Client: This site mixes exposed hydrophobic side chains with loops where acidic and basic residues sit close together. How does a minibinder cover the greasy parts while satisfying the polar ones? The target is a zinc finger CGNR domain-containing protein.

Target sequence: MSDRSAAPGNLVLVESLVNSLDIESGRDLLDTEEGRANLGIGPEDVADARTLRESLRAALLAHAGHRPHRTVTPLGDLLAHAPLHLAVDDTDGSARLAPADPAPLLSRVAAAVAEALVAGVWQRLKACEAPDCHWAYYDRSPAGRGRWCSMQVCGARAKMRRYRAKDAKDIENTEGAQEAHDTAPHTKDR

Starting binder: PLAGLSELEILALAQQYERYRRWRRRGARPDTPARPVFEELLSAPGGETESEEEVLRRIRAAAA

Predicted structure:
């Protein structure tokens, strides 16, 4: 089942939480009973979940080299409220990083991030740079430098915007009468 | 192709499918590893207008 549709292991929790808000449509699954149930939270948790979600989105944008999409609470400040300890299984000596209370969403996220960090894959969970998208995706590319969401739709949209801007500029320059003012080409960074 | 998915993986695929449907309505065919599954879901009667709850049920059934 390994595919570009889902992050590995428990990192999929972070992916699903960030993608509970579809910025393009404005639909927020945290506003629905089913969306809350799927993330294991109740209505009383929604405000904190939204704060955590957007702090996570900003971190995922940073993994892809992008500025935050807005002012957010620093993720480290939030995660400090769910400290982890080493839990050791006395029967086989295996160990993991665990919160004292594993049930809260914040604790589950902290554990997921820790697992991904130990596995060396935390930096591969990213968010799309497109300002009307910011969808979380897992970068499976060999070099870990993929720029676009798992659907690869945003890459195609960025390409088309560049072609349209180039075509408009070329038409304006060639015909001379359509606009008095050339629009600077817009290139997406990265 | 969906067998053995956790509930969170099912949720993530459902979120991705909603975006896939939107782009398909716009005439695109996004290049995703899940495309065969998403096209199968879309081909069912009413598949383009299914609620998220219905989508989750169908993805769970395919993962069983």
């Amino acid at each position: 089942m390994s595919d570009r549709s889902a992050a590995p292991g428990n990192l999929v929790l972070v992916e699903s939480l960030v993608n509970s808000l579809d910025i393009e449509s404005g639909r927020d699954l945290l506003d629905t009973e089913e969306g809350r149930a799927n993330l294991g939270i109740g209505p009383e948790d929604v405000a904190d979940a939204r704060t955590l979600r957007e702090s996570l989105r900003a971190a995922l944008l940073a993994h892809a080299g992008h500025r935050p999409h807005r002012t957010v609470t620093p993720l480290g400040d939030l995660l400090a409220h769910a400290p982890l300890h080493l839990a050791v299984d006395d029967t086989d000596g295996s160990a993991r990083l665990a919160p004292a209370d594993p049930a809260p969403l914040l604790s589950r996220v902290a554990a997921a991030v820790a697992e991904a960090l130990v596995a060396g894959v935390w930096q591969r969970l990213k968010a799309c740079e497109a300002p009307d998208c910011h969808w979380a995706y897992y970068d499976r590319s060999p070099a870990g430098r993929g720029r676009w969401c798992s659907m690869q739709v945003c890459g195609a949209r960025a390409k088309m915007r560049r072609y349209r801007a180039k075509d408009a500029k070329d038409i304006e320059n060639t015909e001379g009468a359509q606009e008095a003012h050339d629009t600077a080409p817009h290139t997406k960074d990265r | 192709p969906l067998a053995g998915l956790s509930e969170l993986e099912i949720l993530a695929l459902a979120q991705q499918y909603e975006r896939y449907r939107r782009w398909r309505r716009r005439g695109a065919r996004p290049d995703t590893p899940a495309r065969p599954v998403f096209e199968e879901l879309l081909s069912a009667p009413g598949g383009e207008t299914e609620s998220e709850e219905e989508v989750l049920r169908r993805i769970r059934a395919a993962a069983a």

Consultant: We can compare each mutant with the reference, meaning the best design so far. Every structure and outcome here reflects how a prediction model sees the interface, and none is a laboratory measurement.

Client: What does Q16N do, in the binder's first helix?

Consultant: It ranks far higher and becomes the reference. Glutamine hydrogen-bonds to the backbone of target S5, whereas asparagine bonds to target W135. Binder R60 also gains a hydrogen bond to target N38. The same amide on a shorter arm seems to fit better beside the tryptophan.

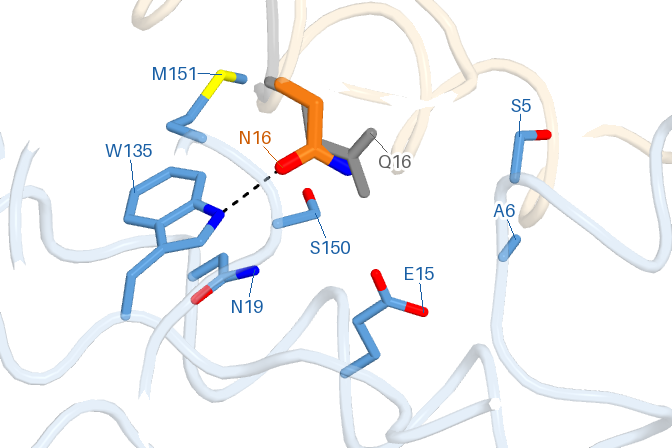
Q16N near target S5, N19 and W135, with the old side chain gray, the new one orange and target residues blue. Only one of the repeated predictions is pictured each time, with dashes for its possible hydrogen bonds; the description keeps to bonds found in a majority of the models.

Client: And L11F, on the same helix?

Consultant: Computed binding goes up, so this replacement is carried forward too. Leucine rests against target S16, N38 and L39. Phenylalanine keeps those neighbors and reaches L29 and G35, probably filling the space between the target's helices more completely. Elsewhere, binder Q15 and D31 gain hydrogen bonds, while some packing on target M151 is lost.

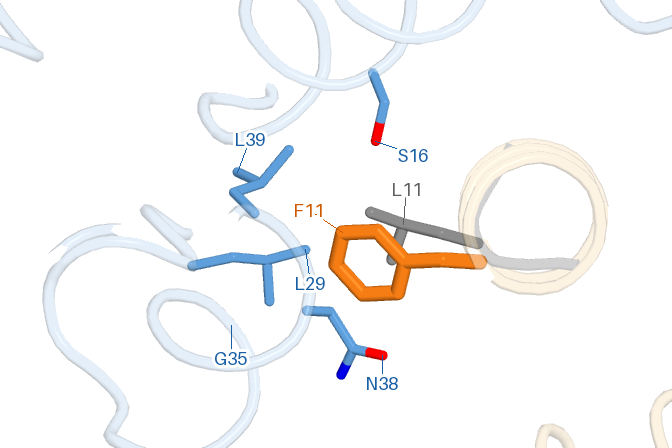
L11F among target S16, L29, G35, N38 and L39.

Client: How about L8N + D31H?

Consultant: That mutant is far inferior by the score, and the model cannot place it reliably. In the reference, binder L8 covers target V12 and L13, while D31 in the binder's loop hydrogen-bonds along target S150 to Q152. A polar amide may suit the hydrophobic patch poorly, or histidine may disrupt the loop's bonds, but the effects cannot be separated.

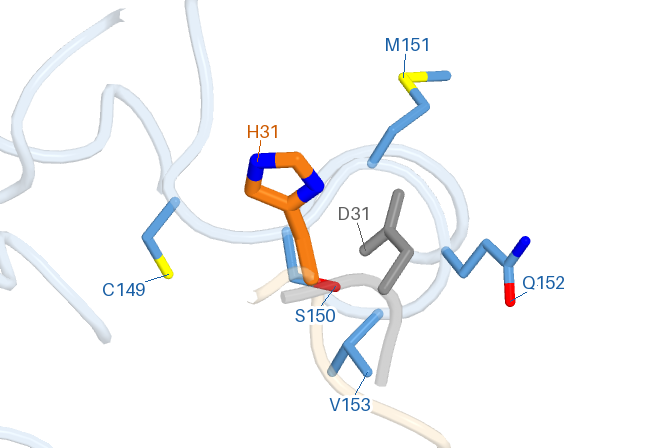
D31H overlaid on the reference pose, beside target S150, M151 and Q152.

Client: What happens with A34D + E52F?

Consultant: The pair comes out ahead in the prediction and joins the reference. In the binder's second helix, alanine only grazes target S5, while aspartate hydrogen-bonds to its backbone and side chain. In the third helix, position 52 trades a salt bridge with target R27 for packing against target L29, and binder E18 now pairs with that arginine. Either replacement, or both, could supply the gain.

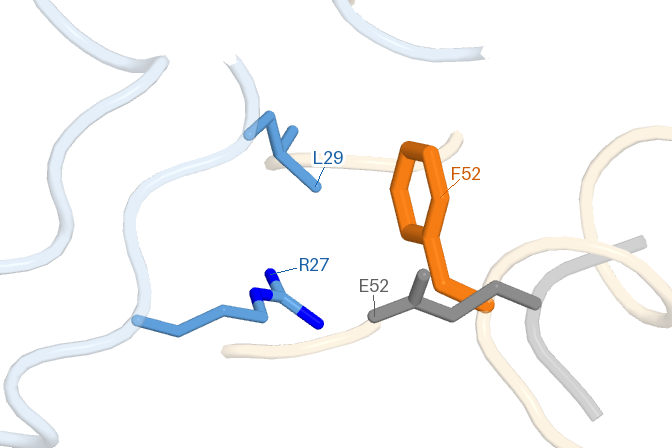
E52F beside target R27 and L29.

Client: Does R29Y in the binder's loop matter?

Consultant: It ranks about level, so the reference stands. Both side chains merely brush target Q152, which suggests little to gain here. A salt bridge appears between binder R60 and target E34 without evident benefit.

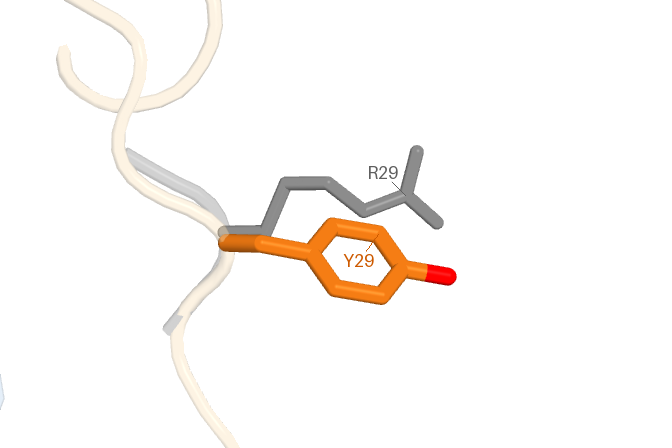
R29Y, with no target residue close enough to be drawn.

Client: What about E9I + R22K, both in the first helix?

Consultant: Computed binding goes down sharply, with no dependable bound arrangement. In the reference, binder E9 lies against target V12, and binder R22 forms salt bridges with target D22 and E24. Lysine keeps the charge but may not span both acids as arginine's broad guanidinium group does. The isoleucine could also be responsible.

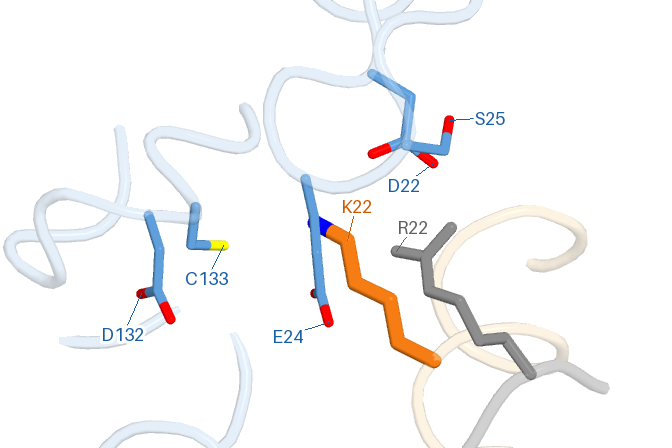
R22K overlaid on the reference pose, near target D22, E24 and S25.

Client: And P33A, just before the second helix?

Consultant: The prediction is essentially unchanged, and proline stays. It lies along target D3, R4 and S5, while alanine retains D3 and R4. Neither the rigid ring nor its contact with S5 appears essential.

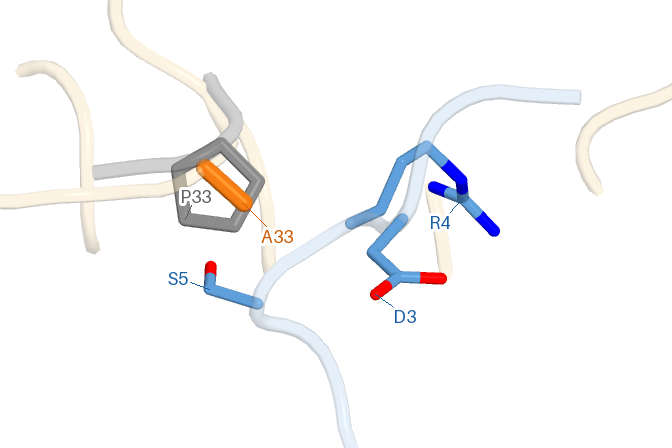
P33A alongside target D3, R4 and S5.

Client: How does E7L + W23Y compare?

Consultant: It roughly ties by the score and is not kept. Binder position 7 hardly reaches target N38 with either residue. Binder W23 sits against target C149, S150 and V153; tyrosine keeps V153 and hydrogen-bonds to target E24 and R157. Binder Q15 loses its bond to the backbone of target N19, so gains and losses may cancel.

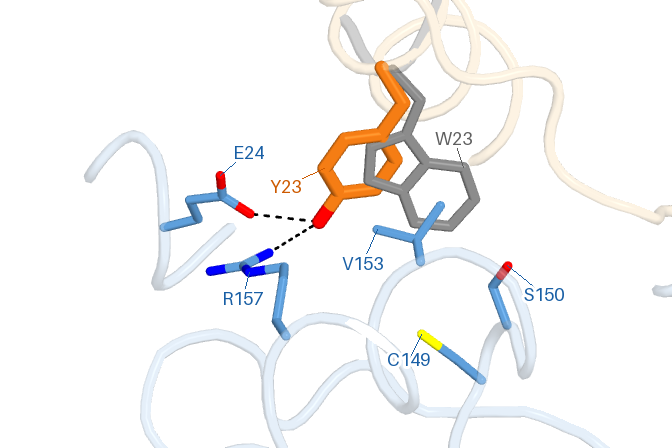
W23Y among target E24, C149, S150, V153 and R157.

Client: What does L8Y do?

Consultant: Computed binding holds about steady, so leucine remains. Tyrosine still covers target V12 and L13 and adds a hydrogen bond to target R108. Covering the patch may be what counts, since an exposed hydrogen bond often does little more than replace one with water.

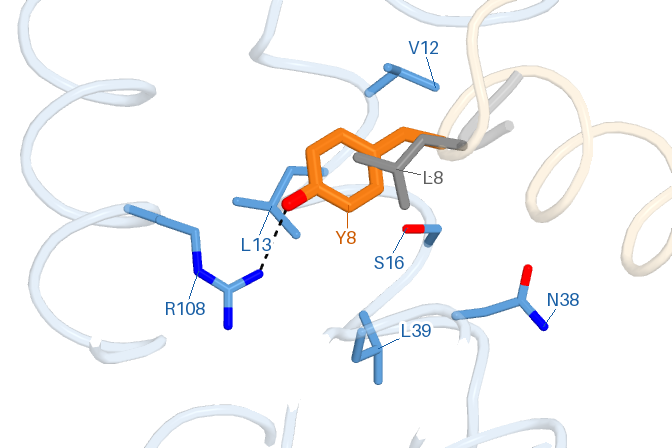
L8Y near target V12, L13 and R108.

Client: Suppose we put a charge at position 23, with W23R?

Consultant: It comes out about even and is set aside. Arginine gives up tryptophan's contacts with target C149 and S150, keeps V153 and forms a salt bridge with target E24. However, it approaches the positive target R157, and binder R26 loses its own bridge to E24. The new pairing may simply substitute for the old.

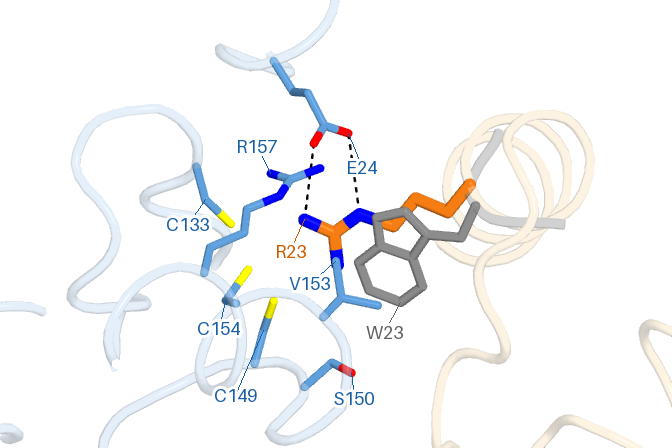
W23R near target E24, V153 and R157.

Client: What about F11L + L56M?

Consultant: This mutant falls far behind in the prediction, and its placement is uncertain. It removes the ring that reaches target L29 and G35, and alters the third-helix leucine resting on target E34. Losing phenylalanine plausibly hurts, given L11F. Yet earlier designs have a defined pose with L11, so methionine or the changed surroundings may contribute.

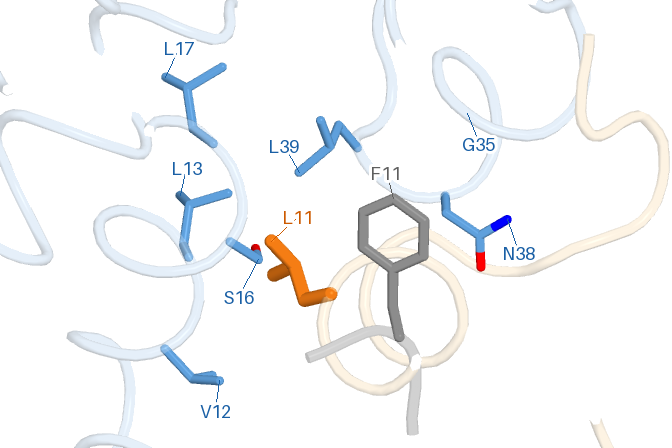
F11L overlaid on the reference pose, among target S16, G35, N38 and L39.

Client: And R26Q, toward the end of the first helix?

Consultant: There is no appreciable change in rank, and arginine stays. It pairs with target E24 but sits near the like charge of target R157. Glutamine exchanges both interactions for a hydrogen bond to R157, apparently an even trade.

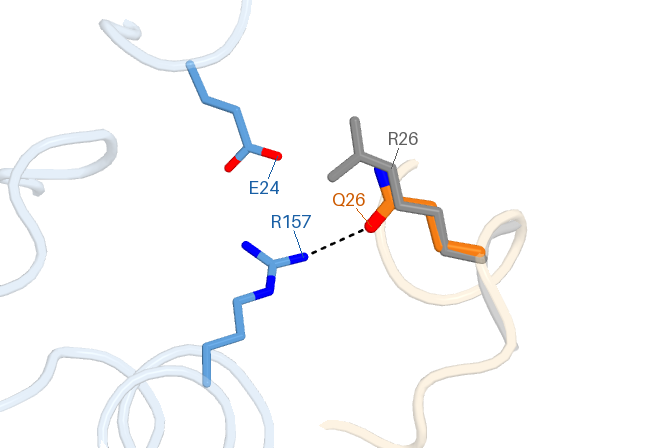
R26Q beside target E24 and R157.

Client: How does P33Q fare?

Consultant: It is comparable by the score and is not adopted. Like alanine, glutamine touches target D3 and R4 but loses proline's contact with S5. This loop position seems to tolerate quite different side chains.

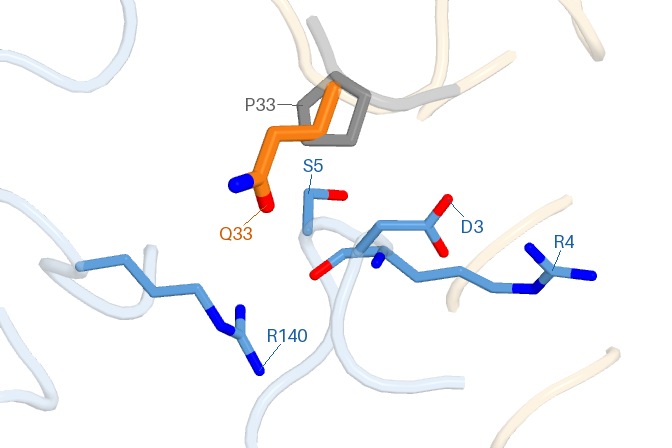
P33Q near target D3, R4, S5 and R140.

Client: What follows from F11D + F52W?

Consultant: It ranks far lower, and the model finds no trustworthy pose. Both binder phenylalanines touch target L29 in the reference, with F11 also against target L39. Aspartate would put a charge into that largely nonpolar space, probably at a high cost in lost hydration. Tryptophan might also crowd position 52, so neither takes the blame alone.

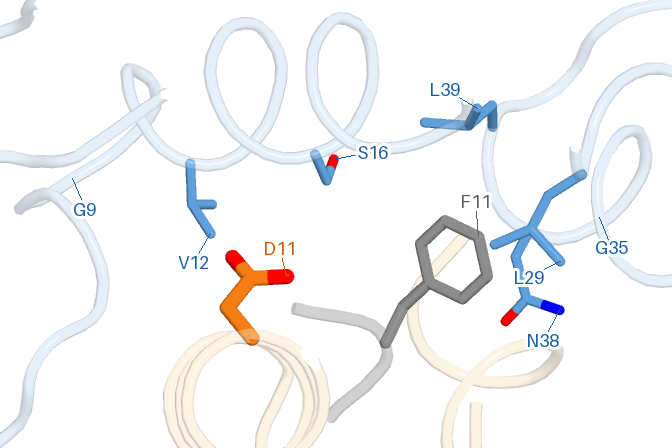
F11D overlaid on the reference pose, among target S16, L29, G35, N38 and L39.

Client: And the adjacent replacements E18G + R19Y?

Consultant: Computed binding goes down. Glycine loses glutamate's salt bridge with target R27 and may loosen the binder's first helix. Tyrosine keeps arginine's contact with target W135 and adds C133, C149, M151 and V153, while binder R60 shifts from target N38 to E34. The wider packing does not rescue the pair, though tyrosine's own effect is unknown.

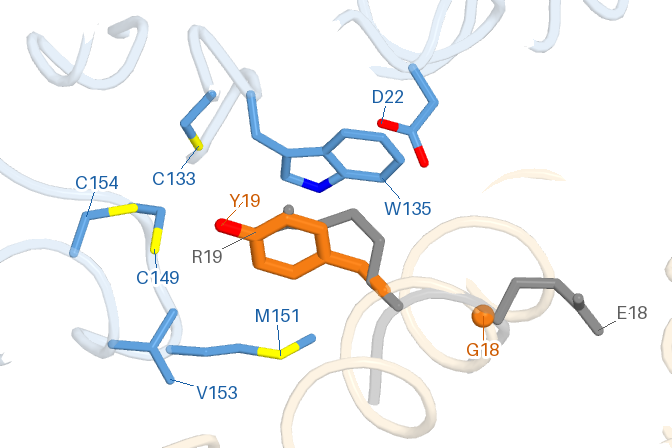
E18G + R19Y, with target C133, W135, C149, M151 and V153.

Client: What about E18N + D34T?

Consultant: That one is inferior by the score. Asparagine scarcely reaches target R27, so the salt bridge goes. Threonine rests against target R4 and S5 without aspartate's hydrogen bonds, and binder R60 loses its bond to target N38. Both mutants that replace E18 fall behind, which suggests its charge is useful, but neither isolates it.

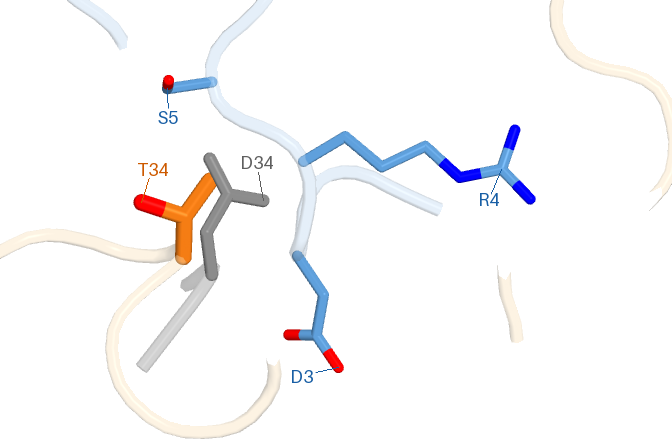
D34T beside target D3, R4 and S5.

Client: How does R19K compare?

Consultant: It comes out level in the prediction, leaving the reference unchanged. Lysine lies against target W135 as arginine does, and its added salt bridge to target E24 brings no clear advantage. A long side chain against the indole may be sufficient.

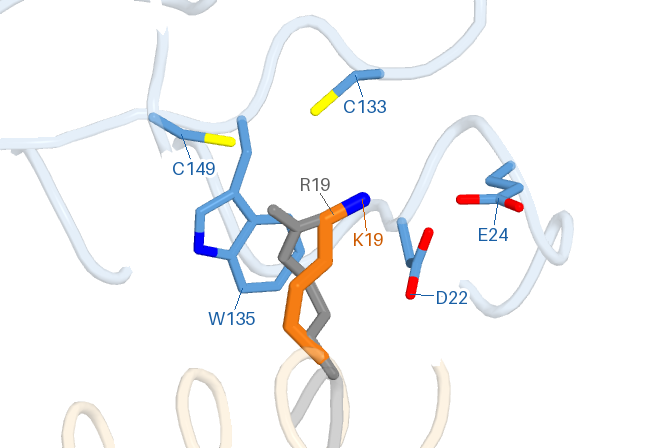
R19K near target D22, E24 and W135.

Client: Which design is best overall?

Consultant: The one carrying L11F + Q16N + A34D + E52F. It ranks far higher than the start, and its interface is predicted with confidence.

Its sequence: PLAGLSELEIFALAQNYERYRRWRRRGARPDTPDRPVFEELLSAPGGETESFEEVLRRIRAAAA

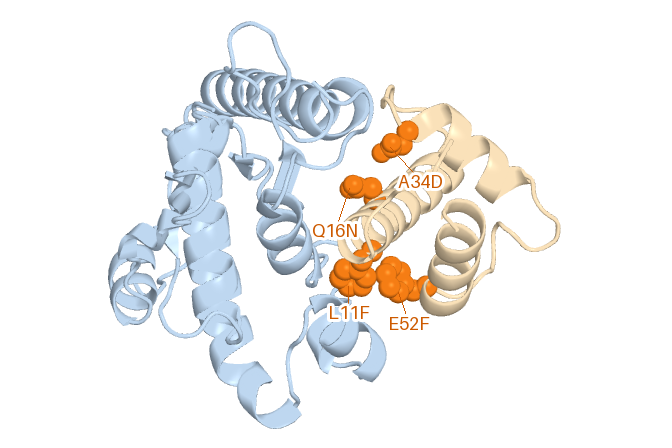
The whole complex, with the target pale blue, the binder pale orange and the side chains of L11F + Q16N + A34D + E52F as orange spheres.

Client: So what does this target want from a binder?

Consultant: The predictions most clearly favor phenylalanine at binder position 11, against target L29, G35 and L39, and a short amide at 16, bonded to target W135. Between them, binder Q15 bonds to the target backbone, though its importance is untested. Leucine or tyrosine at 8 covers target V12 and L13.

With less certainty, because the evidence comes from paired replacements, they favor an acid at 18 for target R27, arginine at 22 for target D22 and E24, aspartate at 34 for target S5, and phenylalanine at 52 for target L29. Binder positions 23, 26, 29 and 33 tolerate the alternatives discussed, and 19 accepts lysine.

The predictions argue against small polar or charged residues at 8 and 11, and against disturbing the salt bridges at 18 and 22. Extra polar contacts elsewhere do not by themselves ensure better computed binding.